Client: The target is a YCII-related domain-containing protein from Actinomycetes: MTAPSLPHNDTVFVLTVTYNAPLKRVDELLQAHRDWLDSHFSSGLFLASGPRVPRTGGVILARAADRADVEALILTDPFVLGGVAYYDIVQFHPTRGPFAEPLVTGATVEQA

The starting nanobody, numbered sequentially along its chain, is: QVQLVESGGGLVQAGGSLRLSCAASGRGVTILMIGWFRQAPGKERDIVAAIITRDGSTYYADSVKGRFTISRDNAKNTVYLQMNSLKPEDTAVYYCNAYYVGEDRTLIRNSWGQGTQVTVSS

The predicted pose of the binder on its target:
């Protein structure tokens, strides 16, 4: 693969979602939140997500041009609009491991 | 930390208008979104309207579209909610809420005001 590198797409964002409302209220918004996630999986901005263990929130892996774009995406999350969660953002350079390149290129890791 | 001070609540007859204000302050923070939630007796706190500070885009709950307008005075770091055609169902405590980051932008937190009562009599 010889495509030129995209500007600043050598990093991944780890978005940690923490619930700050009762789970009953979170559950009322959960389908809307999942629909929001699905739209960003479809666009390629979100790479993976899942609930935290124990169930205190979730984690999303994202690729974006910069931090401001990630912040803008977060503000459209139904959990944020519903006031039931807050976010923690860590940005890192994946440099080691079999998923390092696929994480920054968006390519699917093929089964060995 | 972001400090939020609401004002402008009160008693008004149905069909009337009120304008709520929310003054936001804080050192070393950037406010990303600021807006209004409301909580009626026995009900959950629900979003009413919000404005994104970067581009001025707005969100409105369906129950208030066409009647309420959110706006921001960038010079004074103040957000307004103009509430027209008020109904008894709009009776609630109205809370200002802001989502913000600090200088390193690692944490998007929210902060709430103390609330202002709006009562709409029939």
């Amino acid at each position: 693969m010889t495509a030129p590198s995209l500007p600043h797409n050598d990093t991944v964002f780890v978005l940690t979602v923490t619930y700050n409302a009762p789970l009953k209220r979170v559950d009322e918004l959960l389908q809307a939140h999942r629909d929001w996630l699905d739209s960003h999986f479809s666009s390629g901005l979100f790479l993976a997500s899942g609930p935290r263990v124990p169930r205190t929130g979730g984690v999303i892996l994202a690729r974006a041009a910069d931090r401001a774009d990630v912040e803008a995406l977060i503000l459209t999350d139904p959990f944020v609009l519903g006031g039931v969660a807050y976010y923690d953002i860590v940005q890192f350079h994946p440099t080691r491991g079999p998923f390092a390149e696929p994480l920054v290129t968006g390519a699917t890791v093929e089964q060995a | 930390q972001v400090q939020l001070v609401e004002s402008g609540g009160g008693l008004v007859q149905a069909g009337g208008s009120l304008r709520l204000s929310c003054a936001a302050s804080g050192r070393g923070v950037t406010i990303l979104m600021i807006g209004w939630f409301r909580q009626a007796p026995g009900k959950e706190r629900d979003i009413v309207a919000a404005i994104i500070t970067r581009d001025g885009s707005t969100y409105y709950a369906d129950s208030v579209k066409g009647r309420f307008t959110i706006s921001r005075d960038n010079a004074k770091n103040t957000v307004y909610l103009q509430m027209n055609s008020l109904k008894p169902e709009d009776t609630a405590v109205y809370y200002c809420n802001a989502y913000y980051v600090g200088e390193d932008r690692t944490l998007i937190r929210n902060s709430w005001g103390q609330g202002t009562q709006v009562t709409v009599s029939s």

Consultant: Every structure and binding effect discussed here is computed rather than measured.

Client: In the binder's CDR3, tyrosine 99 to glutamate with isoleucine 108 to valine: gain, loss, or wash?

Consultant: A predicted loss. Tyr99 hydrogen-bonds to the target's Val80 and Ala85 backbone, while Ile108 rests against its Glu71, Ile74 and Ile89. The variant has no reliable pose, and neither replacement can be blamed individually.

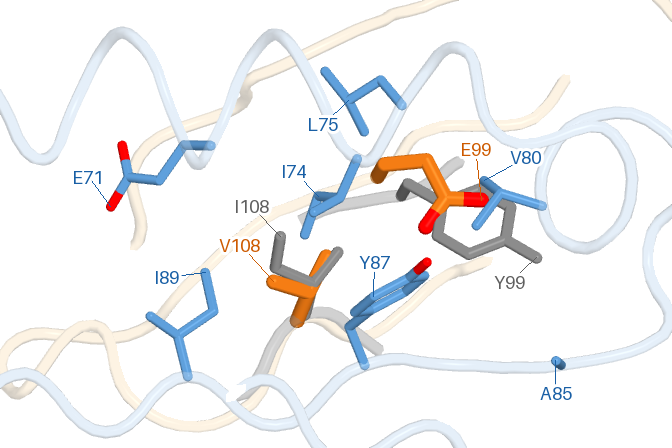
Replacements at binder positions 99 (glutamate) and 108 (valine) near target Val80, Ala85 and Ile74, with old side chains gray, new ones orange and target residues blue. Here and below, any dashes link polar atoms that lie close in one sampled model; a bond that most other predictions lack is treated as absent in the text.

Client: Would arginine 105 to lysine, also in CDR3, beat the template, still our starting design?

Consultant: Probably not; it is predicted to fall short. Arg105 lies against target Arg67 and salt-bridges Glu71. Lysine keeps the charge, but its complex is too uncertain to interpret.

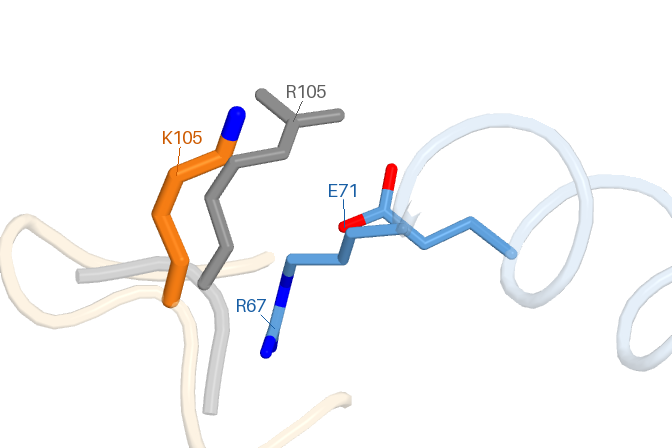
Arginine 105 to lysine beside target Arg67 and Glu71.

Client: Claim: leucine 32 to isoleucine, in CDR1, leaves binding about equal. True or false?

Consultant: False; modelled binding is worse. Leu32 meets Glu71 and Leu75 on a target helix. Branching nearer the backbone might fit poorly, but no dependable pose confirms that.

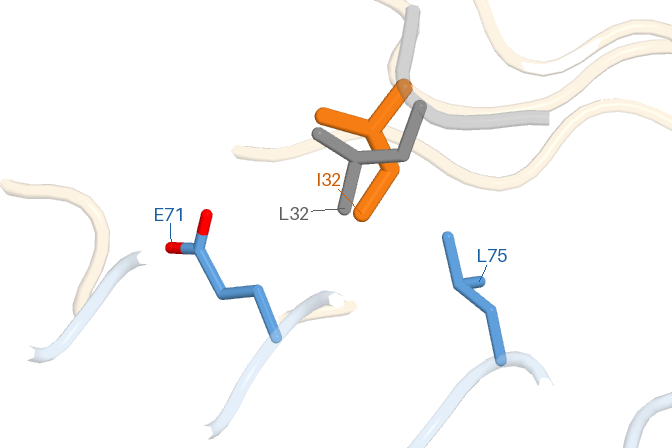
Leucine 32 to isoleucine near target Glu71 and Leu75.

Client: Does leucine 107 to proline with isoleucine 108 to leucine, both in CDR3, reduce binding?

Consultant: Yes, predicted binding drops. Leu107 covers Tyr86 and Asp88 on a target strand, which proline only grazes. Leu108 keeps the backbone hydrogen bond to target Tyr87 but loses Glu71 and Ile89. Either replacement could be responsible.

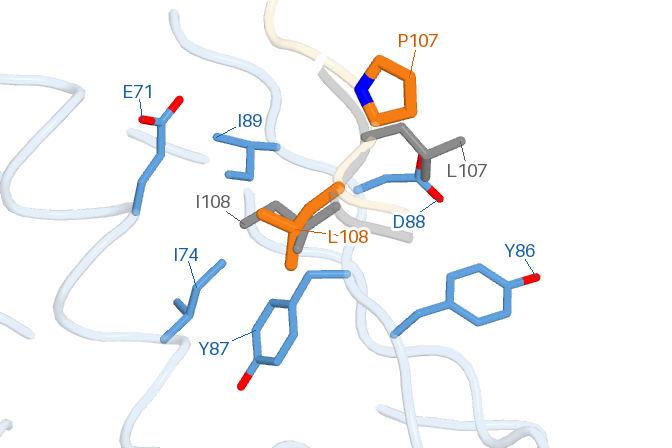
Proline at binder position 107 and leucine at 108 along target Tyr86 through Ile89.

Client: Does arginine 105 to tyrosine with asparagine 110 to arginine, again in CDR3, enhance binding?

Consultant: No, expected binding falls sharply. Tyrosine cannot form the salt bridge to target Glu71, and Asn110's hydrogen bond to target Asn20 is also at stake. With no trustworthy pose, the cause remains open.

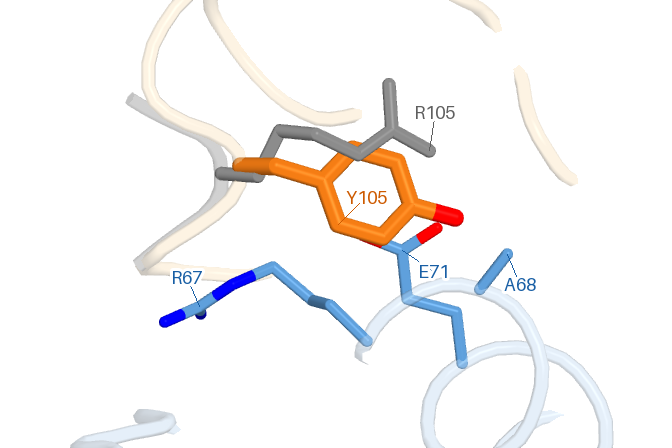
Arginine 105 to tyrosine near target Arg67 and Glu71, with the variant overlaid on the earlier pose.

Client: Pick the word for leucine 107 to threonine: stronger or weaker?

Consultant: Stronger, by prediction, so it enters the template. Threonine keeps leucine's contacts with target Tyr86 and Asp88 and adds a hydrogen bond to Asp88. A hydroxyl plausibly suits that acidic neighbor.

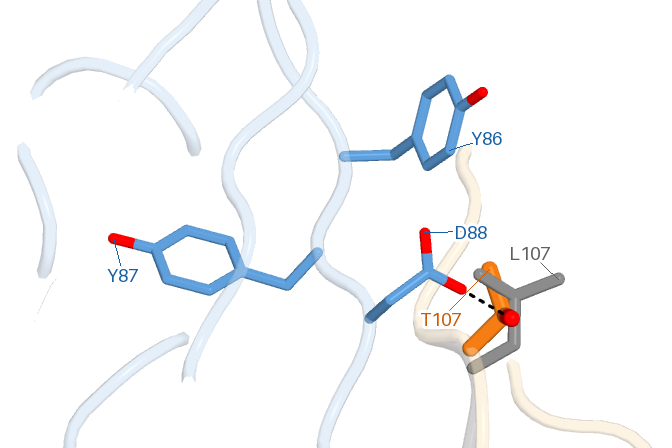
Leucine 107 to threonine beside target Tyr86 and Asp88.

Client: Quick check on leucine 32 to alanine: gain, loss, or wash?

Consultant: A large predicted loss. Alanine still touches target Leu75. Farther off, binder Thr107 loses its hydrogen bond to target Asp88, while binder Arg109 gains a salt bridge there. The local contact doesn't explain the drop.

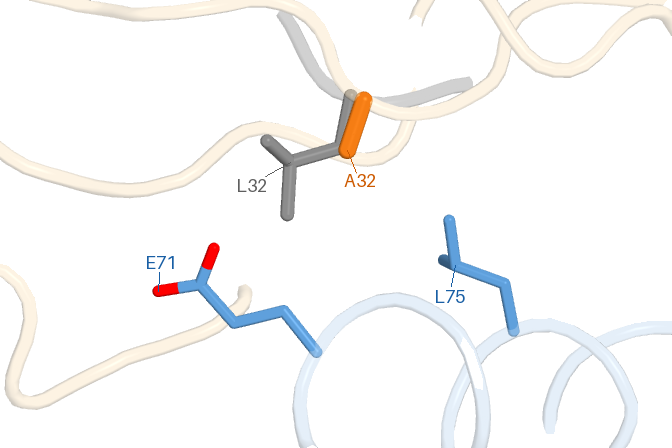
Leucine 32 to alanine near target Glu71 and Leu75.

Client: Would arginine 105 to lysine with threonine 107 to tyrosine beat the template?

Consultant: Most likely, the predictions say, and both carry forward. Lys105 retains the links to target Arg67 and Glu71. Tyr107 gives up threonine's hydrogen bond and only brushes the strand, but binder Arg109 now bonds to the target's Tyr87 backbone and Asp88. This step alone cannot divide the credit.

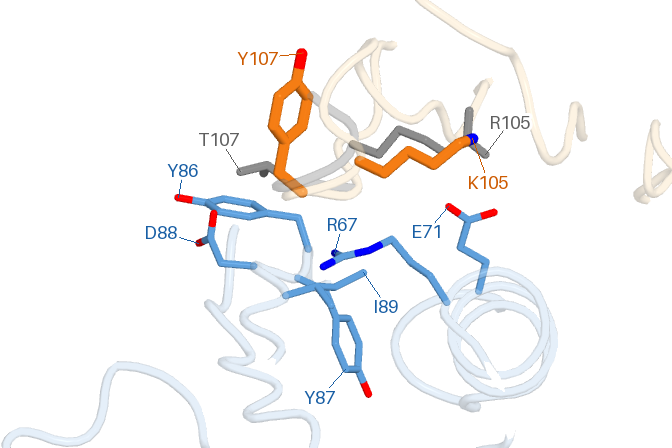
Lysine at binder position 105 and tyrosine at 107 near target Arg67, Glu71 and Asp88.

Client: Claim: going back from lysine 105 to arginine makes little difference. True or false?

Consultant: False; arginine is predicted to bind better and rejoins the template. The contacts match, though its broader charged group may engage target Glu71 better. This also credits the previous gain to Tyr107, now the only difference from the threonine template.

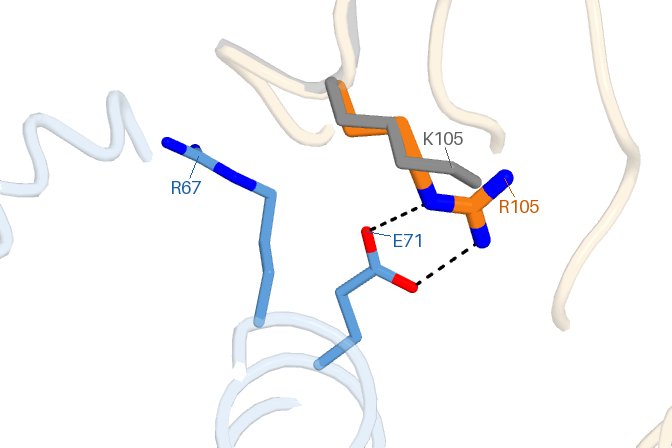
Lysine 105 to arginine beside target Arg67 and Glu71.

Client: Does tyrosine 99 to threonine with arginine 105 to lysine reduce binding?

Consultant: Yes, heavily in the prediction. Thr99 touches target Leu75 instead of bonding to the Val80 and Ala85 backbone, and Lys105 lacks the Glu71 salt bridge. Lysine alone is already unfavorable, so threonine's share is uncertain.

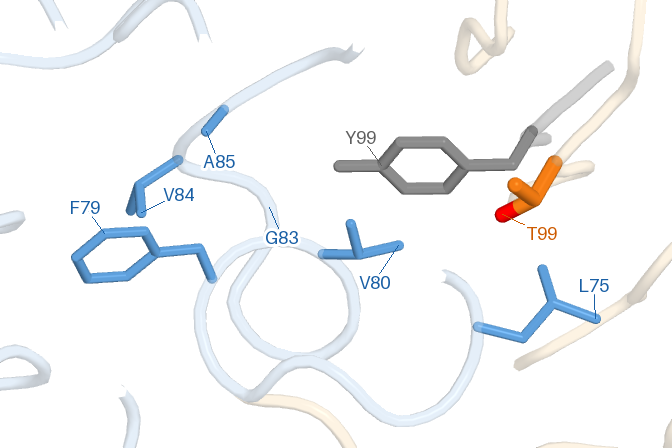
Tyrosine 99 to threonine near target Leu75, Val80 and Ala85.

Client: Does arginine 54 to histidine, in CDR2, enhance binding?

Consultant: No, computed binding is essentially unaltered, and the template stays. Arg54 only skims target Ala68 and Ala72, and histidine makes no lasting contact, so there seems little to lose.

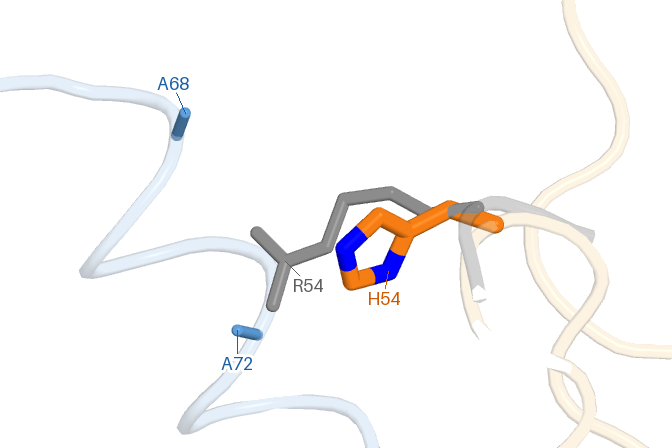
Arginine 54 to histidine near target Ala68 and Ala72.

Client: Asparagine 110 to serine: stronger or weaker?

Consultant: Weaker, as modelled. The hydrogen bond to Asn20 in a target loop disappears, probably because serine is too short. Binder Tyr99 also loses its bond to target Ala85.

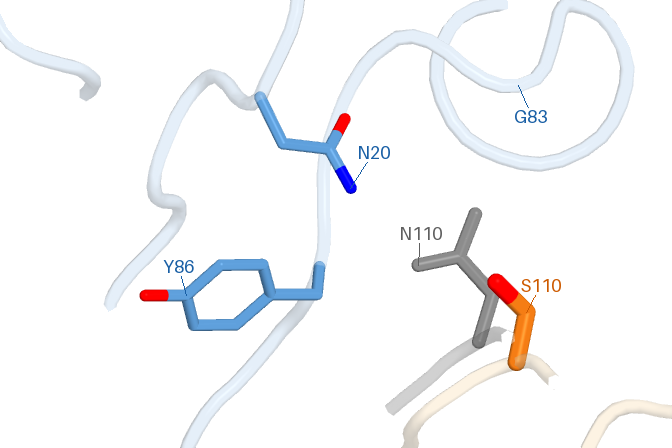
Asparagine 110 to serine near target Asn20, Gly83 and Tyr86.

Client: Leucine 32 to alanine with threonine 53 to leucine, in CDR2: gain, loss, or wash?

Consultant: A predicted gain, and both join the template. Ala32 still meets target Leu75, while position 53 has no stable target contact before or after. Target Leu81 trades the binder's Met33 and Ile47 for its Tyr59, suggesting the binder settles differently. Alanine alone hurts an earlier template and Leu53 is untested alone, so neither earns separate credit.

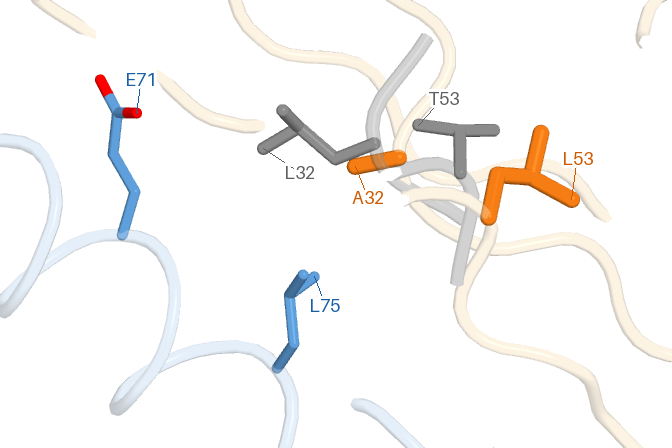
Alanine at binder position 32 and leucine at 53, with target Glu71 and Leu75.

Client: Would alanine 32 to tryptophan beat the template?

Consultant: Probably not; it is predicted to fall far short. Tryptophan reaches target Glu71 as well as Leu75, but the binder's Met33, Tyr59 and Val101 lose their respective contacts with target Val80, Leu81 and Glu71. The bulky ring may push the surfaces out of alignment.

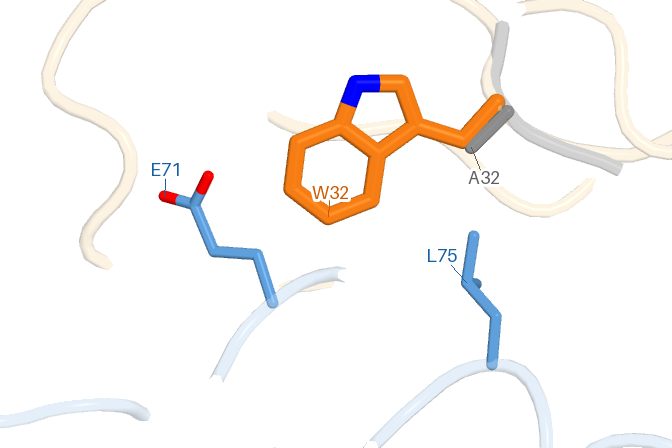
Alanine 32 to tryptophan beside target Glu71 and Leu75.

Client: Claim: arginine 105 to proline binds about equally. True or false?

Consultant: False; predicted binding is far worse. Proline loses the Glu71 salt bridge and the backbone hydrogen bond to Arg67, merely grazing target Ile89. It has neither charge nor a backbone NH, and binder Thr106 taking over Arg67 apparently cannot compensate.

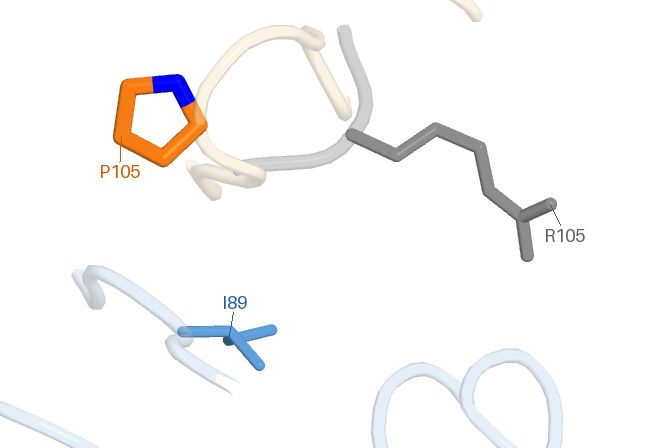
Arginine 105 to proline near target Ile89, with the old binder overlaid on the new pose.

Client: Does tyrosine 99 to leucine reduce binding?

Consultant: Yes, the expected reduction is large. Leucine touches target Leu75 and Val80 but has no hydroxyl for the Val80 and Ala85 backbone. Binder Asn110 also loses target Asn20. Tyrosine's combination of reach and a polar tip seems to matter.

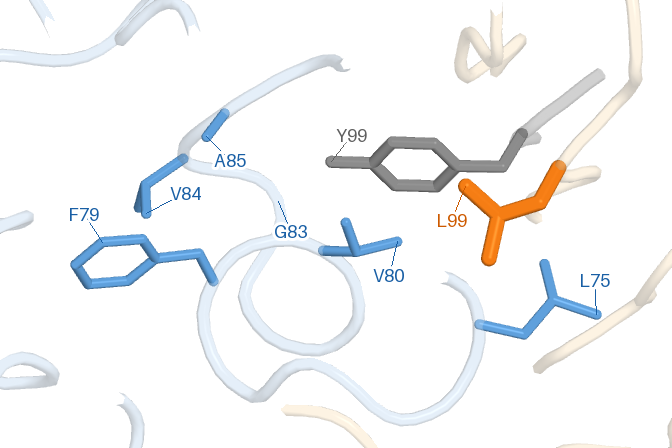
Tyrosine 99 to leucine near target Leu75, Val80 and Ala85.

Client: Does valine 101 to isoleucine, in CDR3, enhance binding?

Consultant: No, predicted binding holds level, so valine stays. Both side chains rest on target Glu71, and the extra carbon finds no new partner.

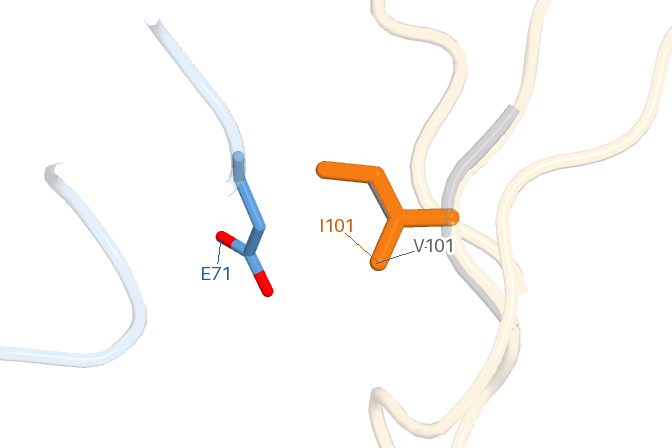
Valine 101 to isoleucine beside target Glu71.

Client: Which design is best overall?

Consultant: The one carrying leucine 32 to alanine, threonine 53 to leucine and leucine 107 to tyrosine. It is predicted to bind far better than the start, with a confidently modelled interface: QVQLVESGGGLVQAGGSLRLSCAASGRGVTIAMIGWFRQAPGKERDIVAAIILRDGSTYYADSVKGRFTISRDNAKNTVYLQMNSLKPEDTAVYYCNAYYVGEDRTYIRNSWGQGTQVTVSS

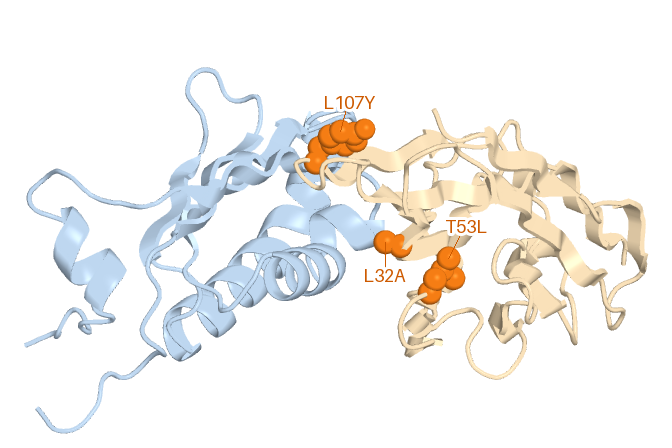
The final complex, with the target pale blue, the binder pale orange and side chains differing from the start as orange spheres.

Client: What does this target want from a binder?

Consultant: The predictions favor a CDR3 running along the target's strand, with binder Thr106 and Ile108 making backbone hydrogen bonds to Ile89 and Tyr87. Around that pairing, they favor Arg105 for target Arg67 and Glu71, Tyr99 for the Val80 and Ala85 backbone, and Asn110 for Asn20. At binder position 107, tyrosine beats threonine, which beats leucine, although tyrosine's sparse contacts don't explain why.

Other contacts persist but are not tested individually: the binder's Ile108 against target Ile74, Arg109 with Asp88, framework Asp46 with Arg25, and Met33, Ile52 and Tyr59 over the hydrophobic Val80, Leu75 and Leu81. Binder position 32 depends on context, with alanine favored only alongside Leu53 and Tyr107, while 54 and 101 tolerate the replacements tried.

The predictions argue against tryptophan at 32, lysine or proline at 105, and shorter side chains that sacrifice the hydrogen bonds at 99 or 110.